User: Which surface of the target does this nanobody cover?

The target, a putative quinol monooxygenase from Pontibacter: MLYIIGIIKIQSEAIETLLALFEPLVSATRLEPGCHRYEVHRTTSDPAVFIMMEEFQSEEDFQAHSQSEHFQKFASSIQPLLAEPLQIYITQQIF

The starting nanobody: DVQLVESGGGLVQPGGSLRLSCAASESIPDPNPMAWYRQGPGEQRELVAVILNIGFKIYADSVKGRFTISRDNAKNMVYLLMSNLRPEDTAVYYCNRWLYGPWGQGTQVTVSS

Advisor: It covers a strand near the target's C-terminus, the loop leading into it and the neighboring helical surface, using all three CDRs. The structures and effects on binding described here all come from computation, with no laboratory measurement behind them. Numbering runs sequentially along each chain, without an antibody scheme. Each step changes the best nanobody so far, called the template.

User: The first step is P33R with L52R. P33 in CDR1 rests on target L86 and I88, and L52 in CDR2 on I88 and I90. Does the variant hold on any differently?

Advisor: Yes, it is predicted to lose much of its hold. No reliable pose emerges. Two long, charged side chains probably suit this hydrophobic patch poorly.

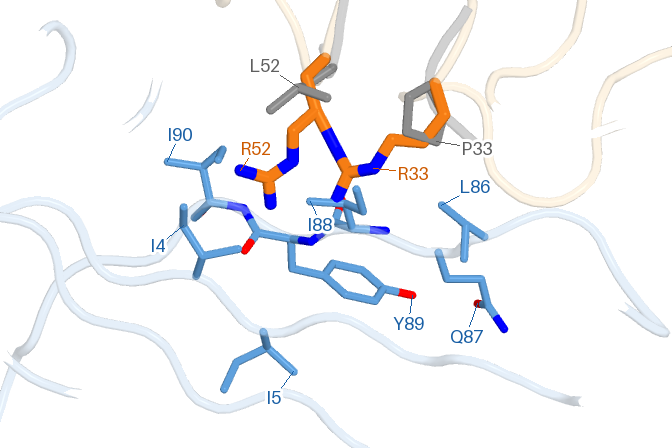
P33R and L52R laid onto the template's pose near target L86, I88 and I90, with old side chains gray, new ones orange and target residues blue. The close-ups each come from a single predicted structure, whose polar contacts are dashed; the description keeps to bonds found in a majority of the models.

User: Next, P33T comes with R97L in CDR3, where the arginine lies against target P85. What's the effect on binding?

Advisor: Strongly negative, in the prediction. L97 still meets target P85 and binder I54 gains I90, but T33 keeps only I88. Proline's rigid ring may help shape CDR1 in a way threonine cannot.

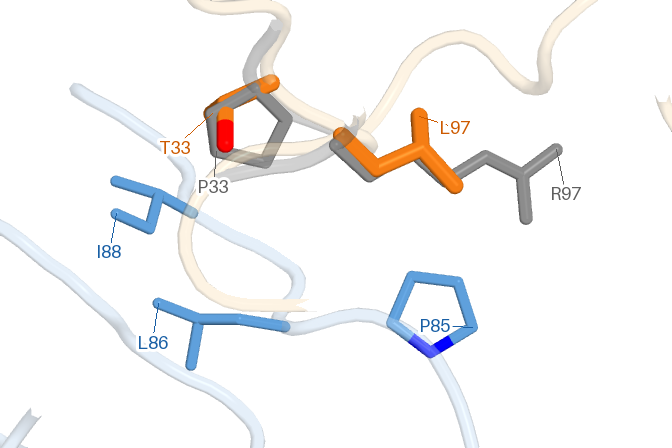
P33T and R97L beside target P85, L86 and I88.

User: Binder F56 sits against target L2, E59 and F62. Is P33D with F56H likely to reinforce the interaction?

Advisor: No, it is expected to undermine it badly. The binder cannot be placed with confidence, plausibly because both changes bring polar groups to largely nonpolar contacts.

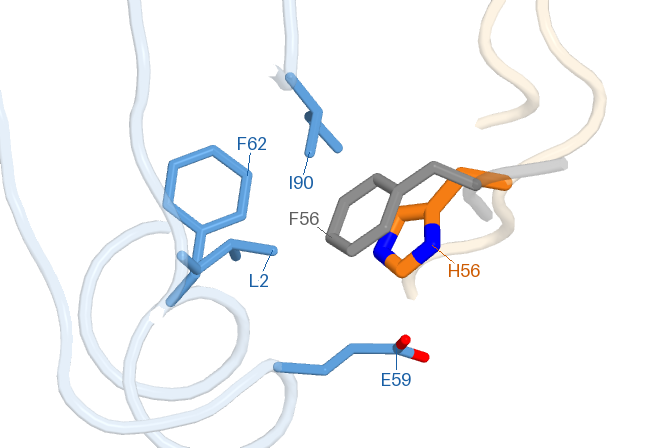
F56H among target L2, E59, F62 and I90.

User: Binder Y100 spans target L82, E84 and P85, sharing the last with R97. Up, down or flat for R97E with Y100L?

Advisor: Predicted binding goes down. Both new residues touch only target P85, and CDR1 loses contacts with Q87 and L86, including the hydrogen bond from binder N32. The smaller side chain or the new acid near target E84 could be responsible.

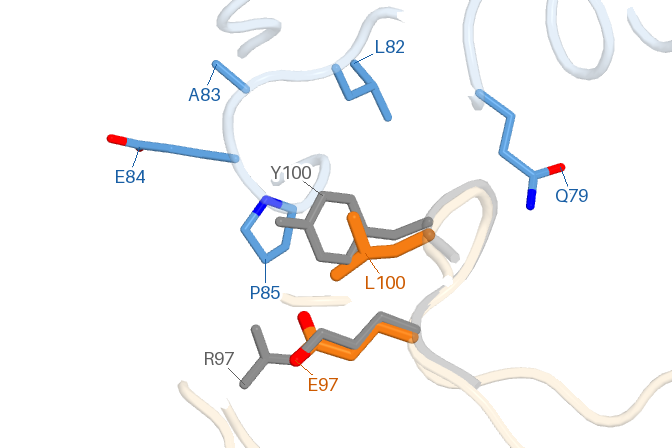
R97E and Y100L near target L82, E84 and P85.

User: Binder L99 nestles against target A75 and L86. Should we expect improvement from P33M with L99M?

Advisor: No, expect a steep decline. There is no dependable pose to inspect. Methionine is nonpolar, so hydrophobicity alone seems insufficient at one or both positions.

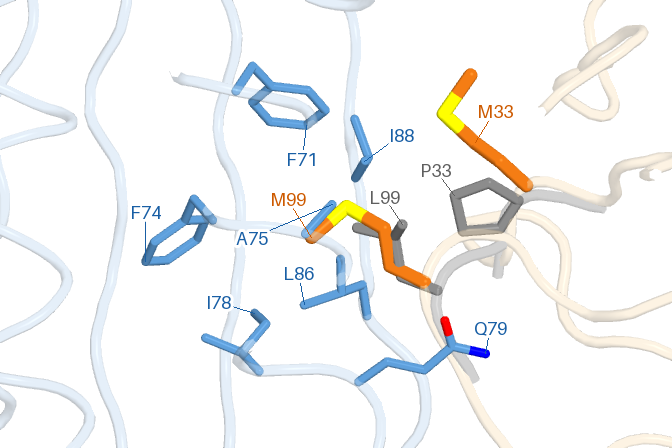
P33M and L99M with target F71, A75, L86 and I88.

User: Binder N53 only grazes target I90. With N53A, plus L99H at the A75 and L86 contact, does the hold change?

Advisor: Yes, the modelled hold weakens. A53 remains peripheral, H99 trades target L86 for Q79, and binder L52 comes off I88. Histidine may be too flat and polar for leucine's niche.

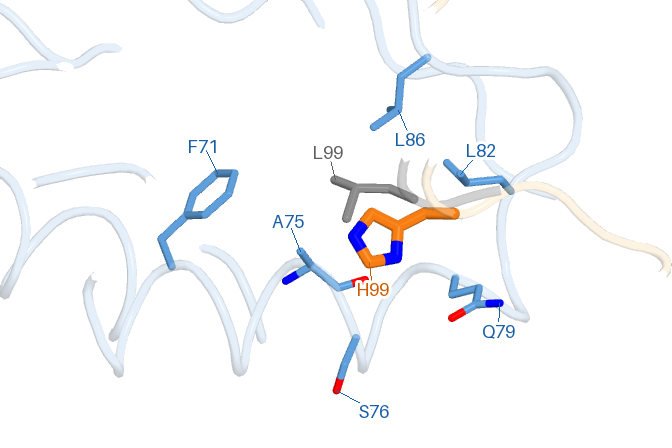
L99H near target A75, Q79 and L86.

User: Binder P31 lies on target Q87 and Y89, and its backbone hydrogen-bonds to that of I88. What's the effect of P31L with P33A?

Advisor: Negative, as computed. Neither new residue keeps a stable contact with the target. Removing both prolines may leave CDR1 too flexible to pair with the strand.

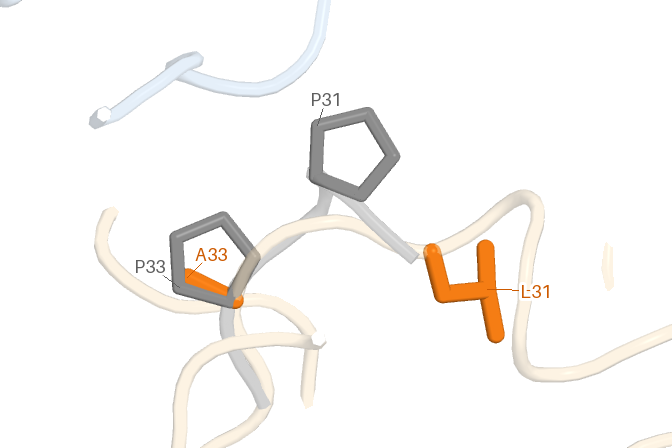
P31L and P33A, with the old binder laid onto the new pose and no target residue close enough to draw.

User: Binder D30 has no lasting target contact, whereas L99 has A75 and L86. Would D30E with L99N reinforce the interaction?

Advisor: No, the prediction is a weaker one. E30 stays free, and N99 leaves both partners for target Q79. That shift makes the short polar amide the likelier cause, though the pair doesn't isolate it.

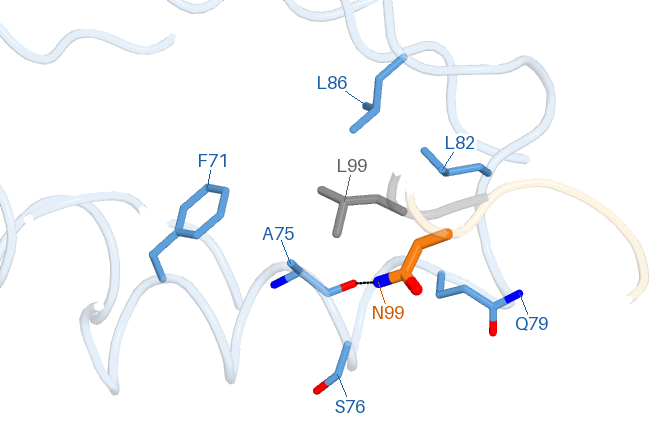
L99N near target A75, Q79 and L86.

User: P33R with R97K alters the contacts with target L86, I88 and P85. Up, down or flat?

Advisor: Far down, by prediction, and without a trustworthy pose. Lysine preserves the charge at 97, so suspicion falls mainly on the bulky arginine at 33.

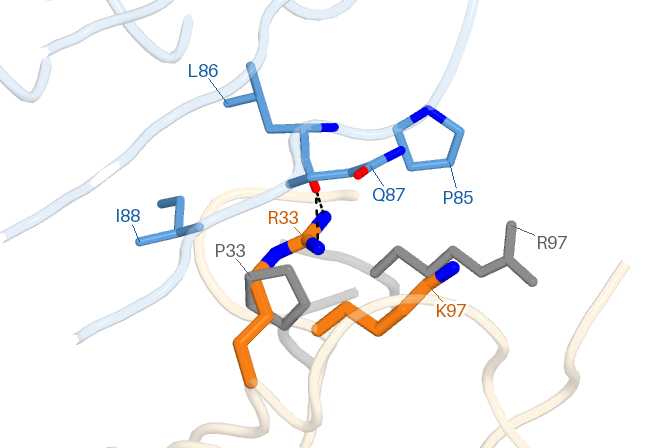
P33R and R97K beside target P85, L86 and I88.

User: Should P31A, on the target strand, and L99R, at target A75 and L86, improve the binder?

Advisor: No, expect a large decline. A31 keeps proline's contacts. R99 touches target A75 and Q79 and hydrogen-bonds to Q72, but leaves L86, while binder P33 loses L86 and L52 loses I88. The new bond apparently cannot repay the lost hydrophobic packing.

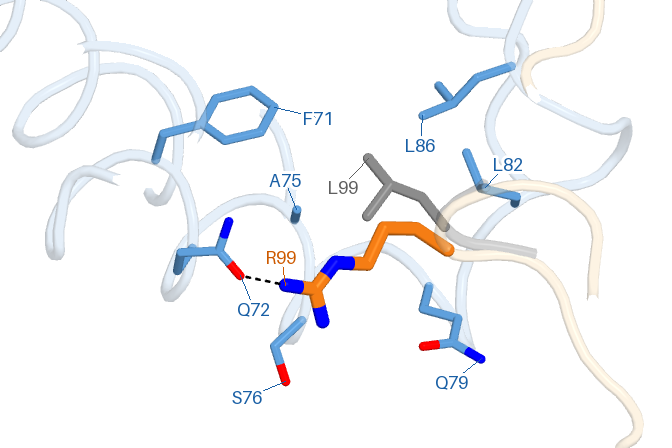
L99R among target Q72, A75, Q79 and L86.

User: P31Y changes the same strand contact, and Y100I replaces the ring over target L82, E84 and P85. Does the binder hold on differently?

Advisor: Not really; the predicted hold is about the same, and the template stays. Y31 retains the packing and backbone bond, I100 reaches only target P85, and binder P33 loses L86. Both positions seem to have some latitude, unless opposite effects cancel.

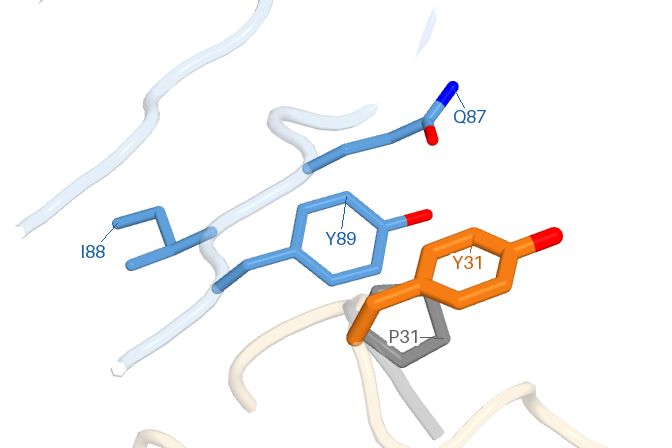
P31Y against target Q87, I88 and Y89.

User: Binder I58 touches target S66. What's the effect of I58T together with L99Q at the A75 and L86 site?

Advisor: Negative, in the model. T58 shifts to target Q63, Q99 keeps only A75, and binder P33 also slips off L86. Both changes add polarity, and uncovering target L86 may be part of the cost.

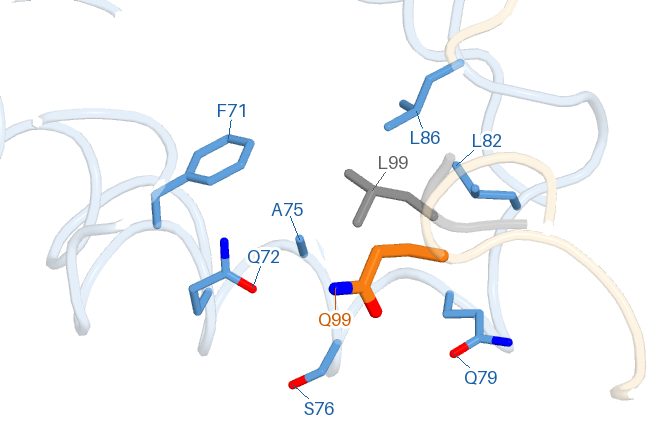
L99Q near target F71, A75 and L86.

User: L99I with Y100V puts branched nonpolar residues where CDR3 meets target A75, L86 and the loop. Is reinforcement likely?

Advisor: No, binding is predicted to suffer. I99 keeps leucine's partners and binder W98 gains target S66, but V100 merely brushes Q79 and binder P33 loses L86. Valine is probably too short to cover the loop.

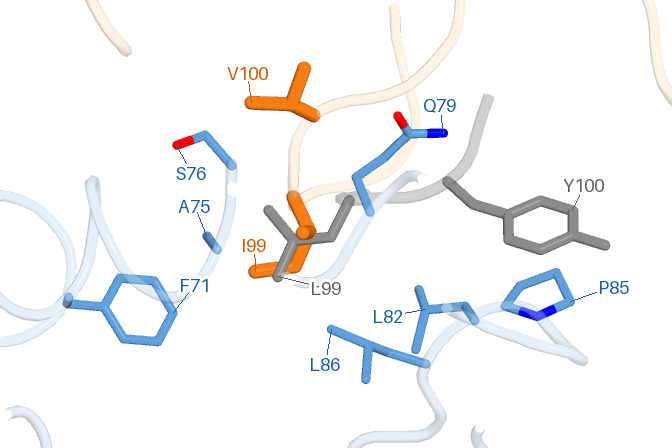
L99I and Y100V with target A75, Q79, P85 and L86.

User: Up, down or flat for L52W, at target I88 and I90, with L99P, at A75 and L86?

Advisor: Sharply down, as modelled. Both keep their partners, while W52 adds a hydrogen bond to the target's I88 backbone and P99 adds F71. Other contacts appear too, though binder P33, F56 and Y100 lose target L86, F62 and E84 respectively. These mixed shifts don't explain so large a drop.

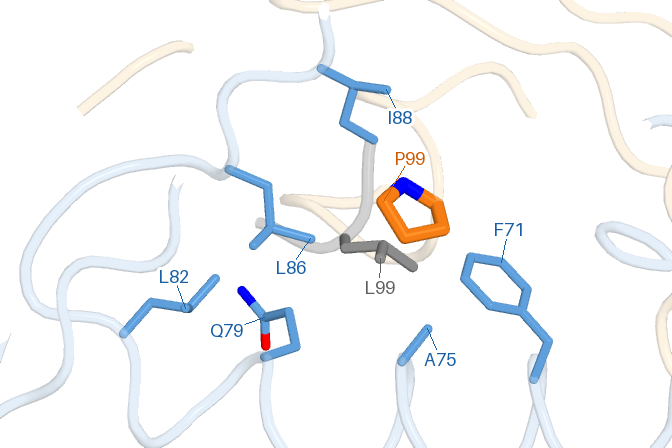
L99P among target F71, A75 and L86.

User: Should we expect improvement from L99Q with Y100K, replacing the side chains on target A75, L86 and the loop around E84?

Advisor: No, expect a severe decline. No convincing pose is found. Although lysine could in principle pair with target E84, two flexible polar residues probably strip too much nonpolar surface from CDR3.

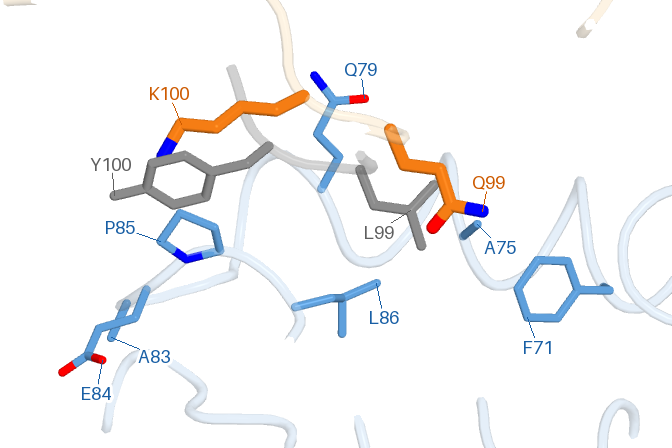
L99Q and Y100K near target A75, E84, P85 and L86.

User: Binder G55 in CDR2 makes no steady contact, and P31 lies along target Q87 to Y89. Does P31S with G55D alter the hold?

Advisor: Yes, it is predicted to hold on better, and this becomes the template. S31 preserves the packing and the backbone bond to target I88, although binder P33 loses L86. D55 only skims target E59, another acid, so the contacts don't explain the gain, and neither change can take sole credit.

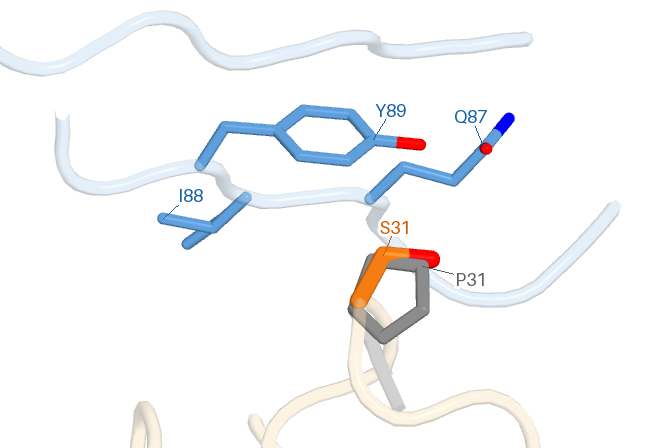
P31S against target Q87, I88 and Y89.

User: On that template, what's the effect of N53Y, at the edge of target I90, with L99Q, at A75 and L86?

Advisor: Very negative, by prediction. Y53 meets target Y89 and I90 and bonds to the I88 backbone, and Q99 touches F71, A75 and L86. However, binder L52 and I58 lose the contact with target F62 that they have in this template. That loss, or burying a polar amide, may outweigh the additions.

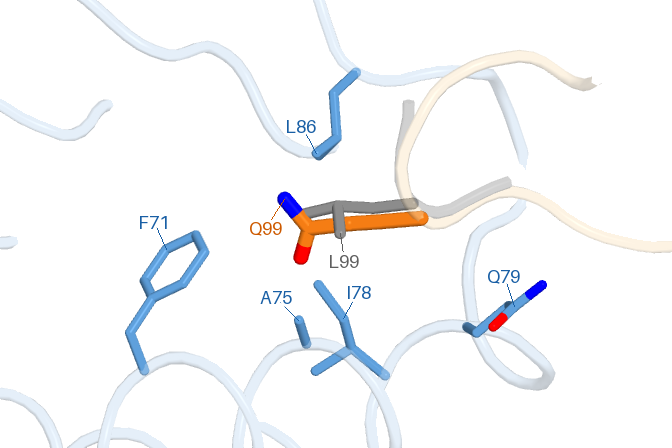
L99Q among target F71, A75 and L86.

User: Binder D30 is still free of the target, and R97 rests on P85. Is D30E with R97F likely to reinforce the interaction?

Advisor: Yes, reinforcement is predicted, and both changes join the template. E30 makes no steady contact, F97 lies on target P85, and binder S31 loses Q87. Aromatic rings often stack well on proline, which makes F97 a plausible contributor, though it is never tested alone.

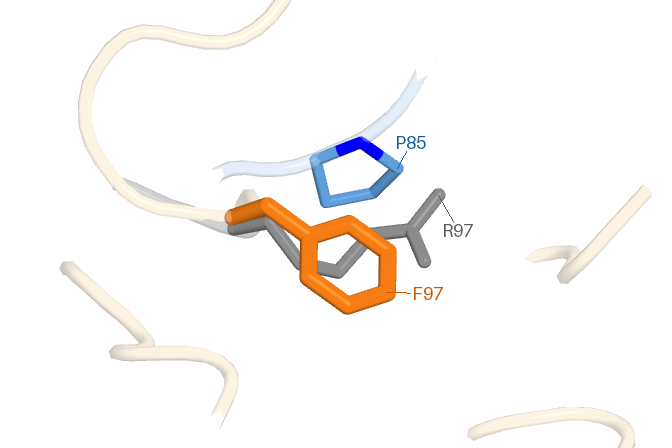
R97F beside target P85.

User: Binder P33 now touches just target I88, and the backbone of Y59 hydrogen-bonds to target Q67. Should P33D with Y59M improve things?

Advisor: No, expect a large decline. Both contacts survive and new backbone bonds reach target Q63 and Q79, but binder L52 and I58 lose F62, and F56 loses L2. A charge against hydrophobic I88 is probably costly, and losing the tyrosine may unsettle CDR2.

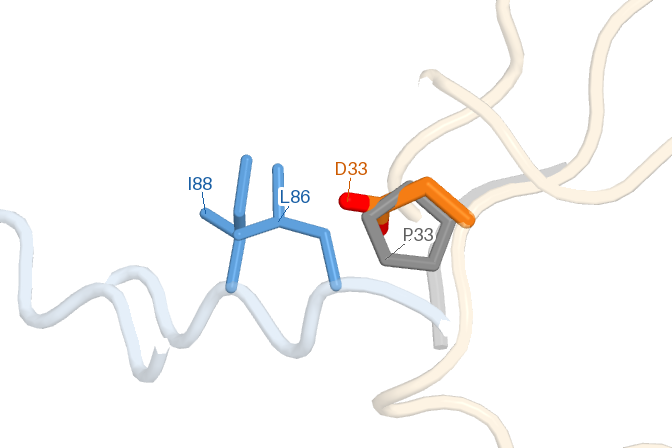
P33D beside target L86 and I88.

User: Which design comes out best overall?

Advisor: The one carrying D30E, P31S, G55D and R97F. It is predicted to be far better than the start, with a confidently modelled interface.

Its sequence: DVQLVESGGGLVQPGGSLRLSCAASESIPESNPMAWYRQGPGEQRELVAVILNIDFKIYADSVKGRFTISRDNAKNMVYLLMSNLRPEDTAVYYCNFWLYGPWGQGTQVTVSS

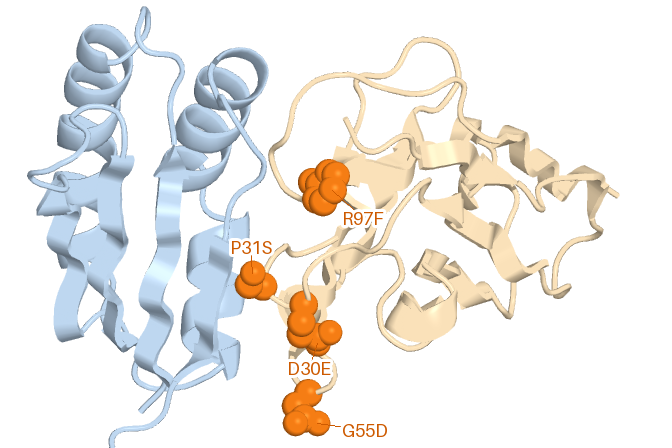
The whole final complex, with the target pale blue, the binder pale orange and the side chains that differ from the start as orange spheres.

User: What does this target want from a binder?

Advisor: The predictions favor hydrogen bonds along the target's strand, flanked by nonpolar packing. In CDR1, S31 pairs with the backbone of target I88, N32 bonds to that of L86, and P33 rests on I88. Position 31 keeps its bond with several different side chains. In CDR2, hydrophobic L52, F56 and I58 gather around target F62. In CDR3, W98 covers target F62, F71 and I88, L99 fits against F71, A75 and L86, and aromatic F97 and Y100 cover the loop at P85.

They also favor keeping proline at binder position 33 and leucine at 99: every variant replacing either fares worse, though always alongside a second change. Avoid charged or polar side chains against the hydrophobic patch, and avoid gaining hydrogen bonds at the expense of packing around target F62, L86 and I88.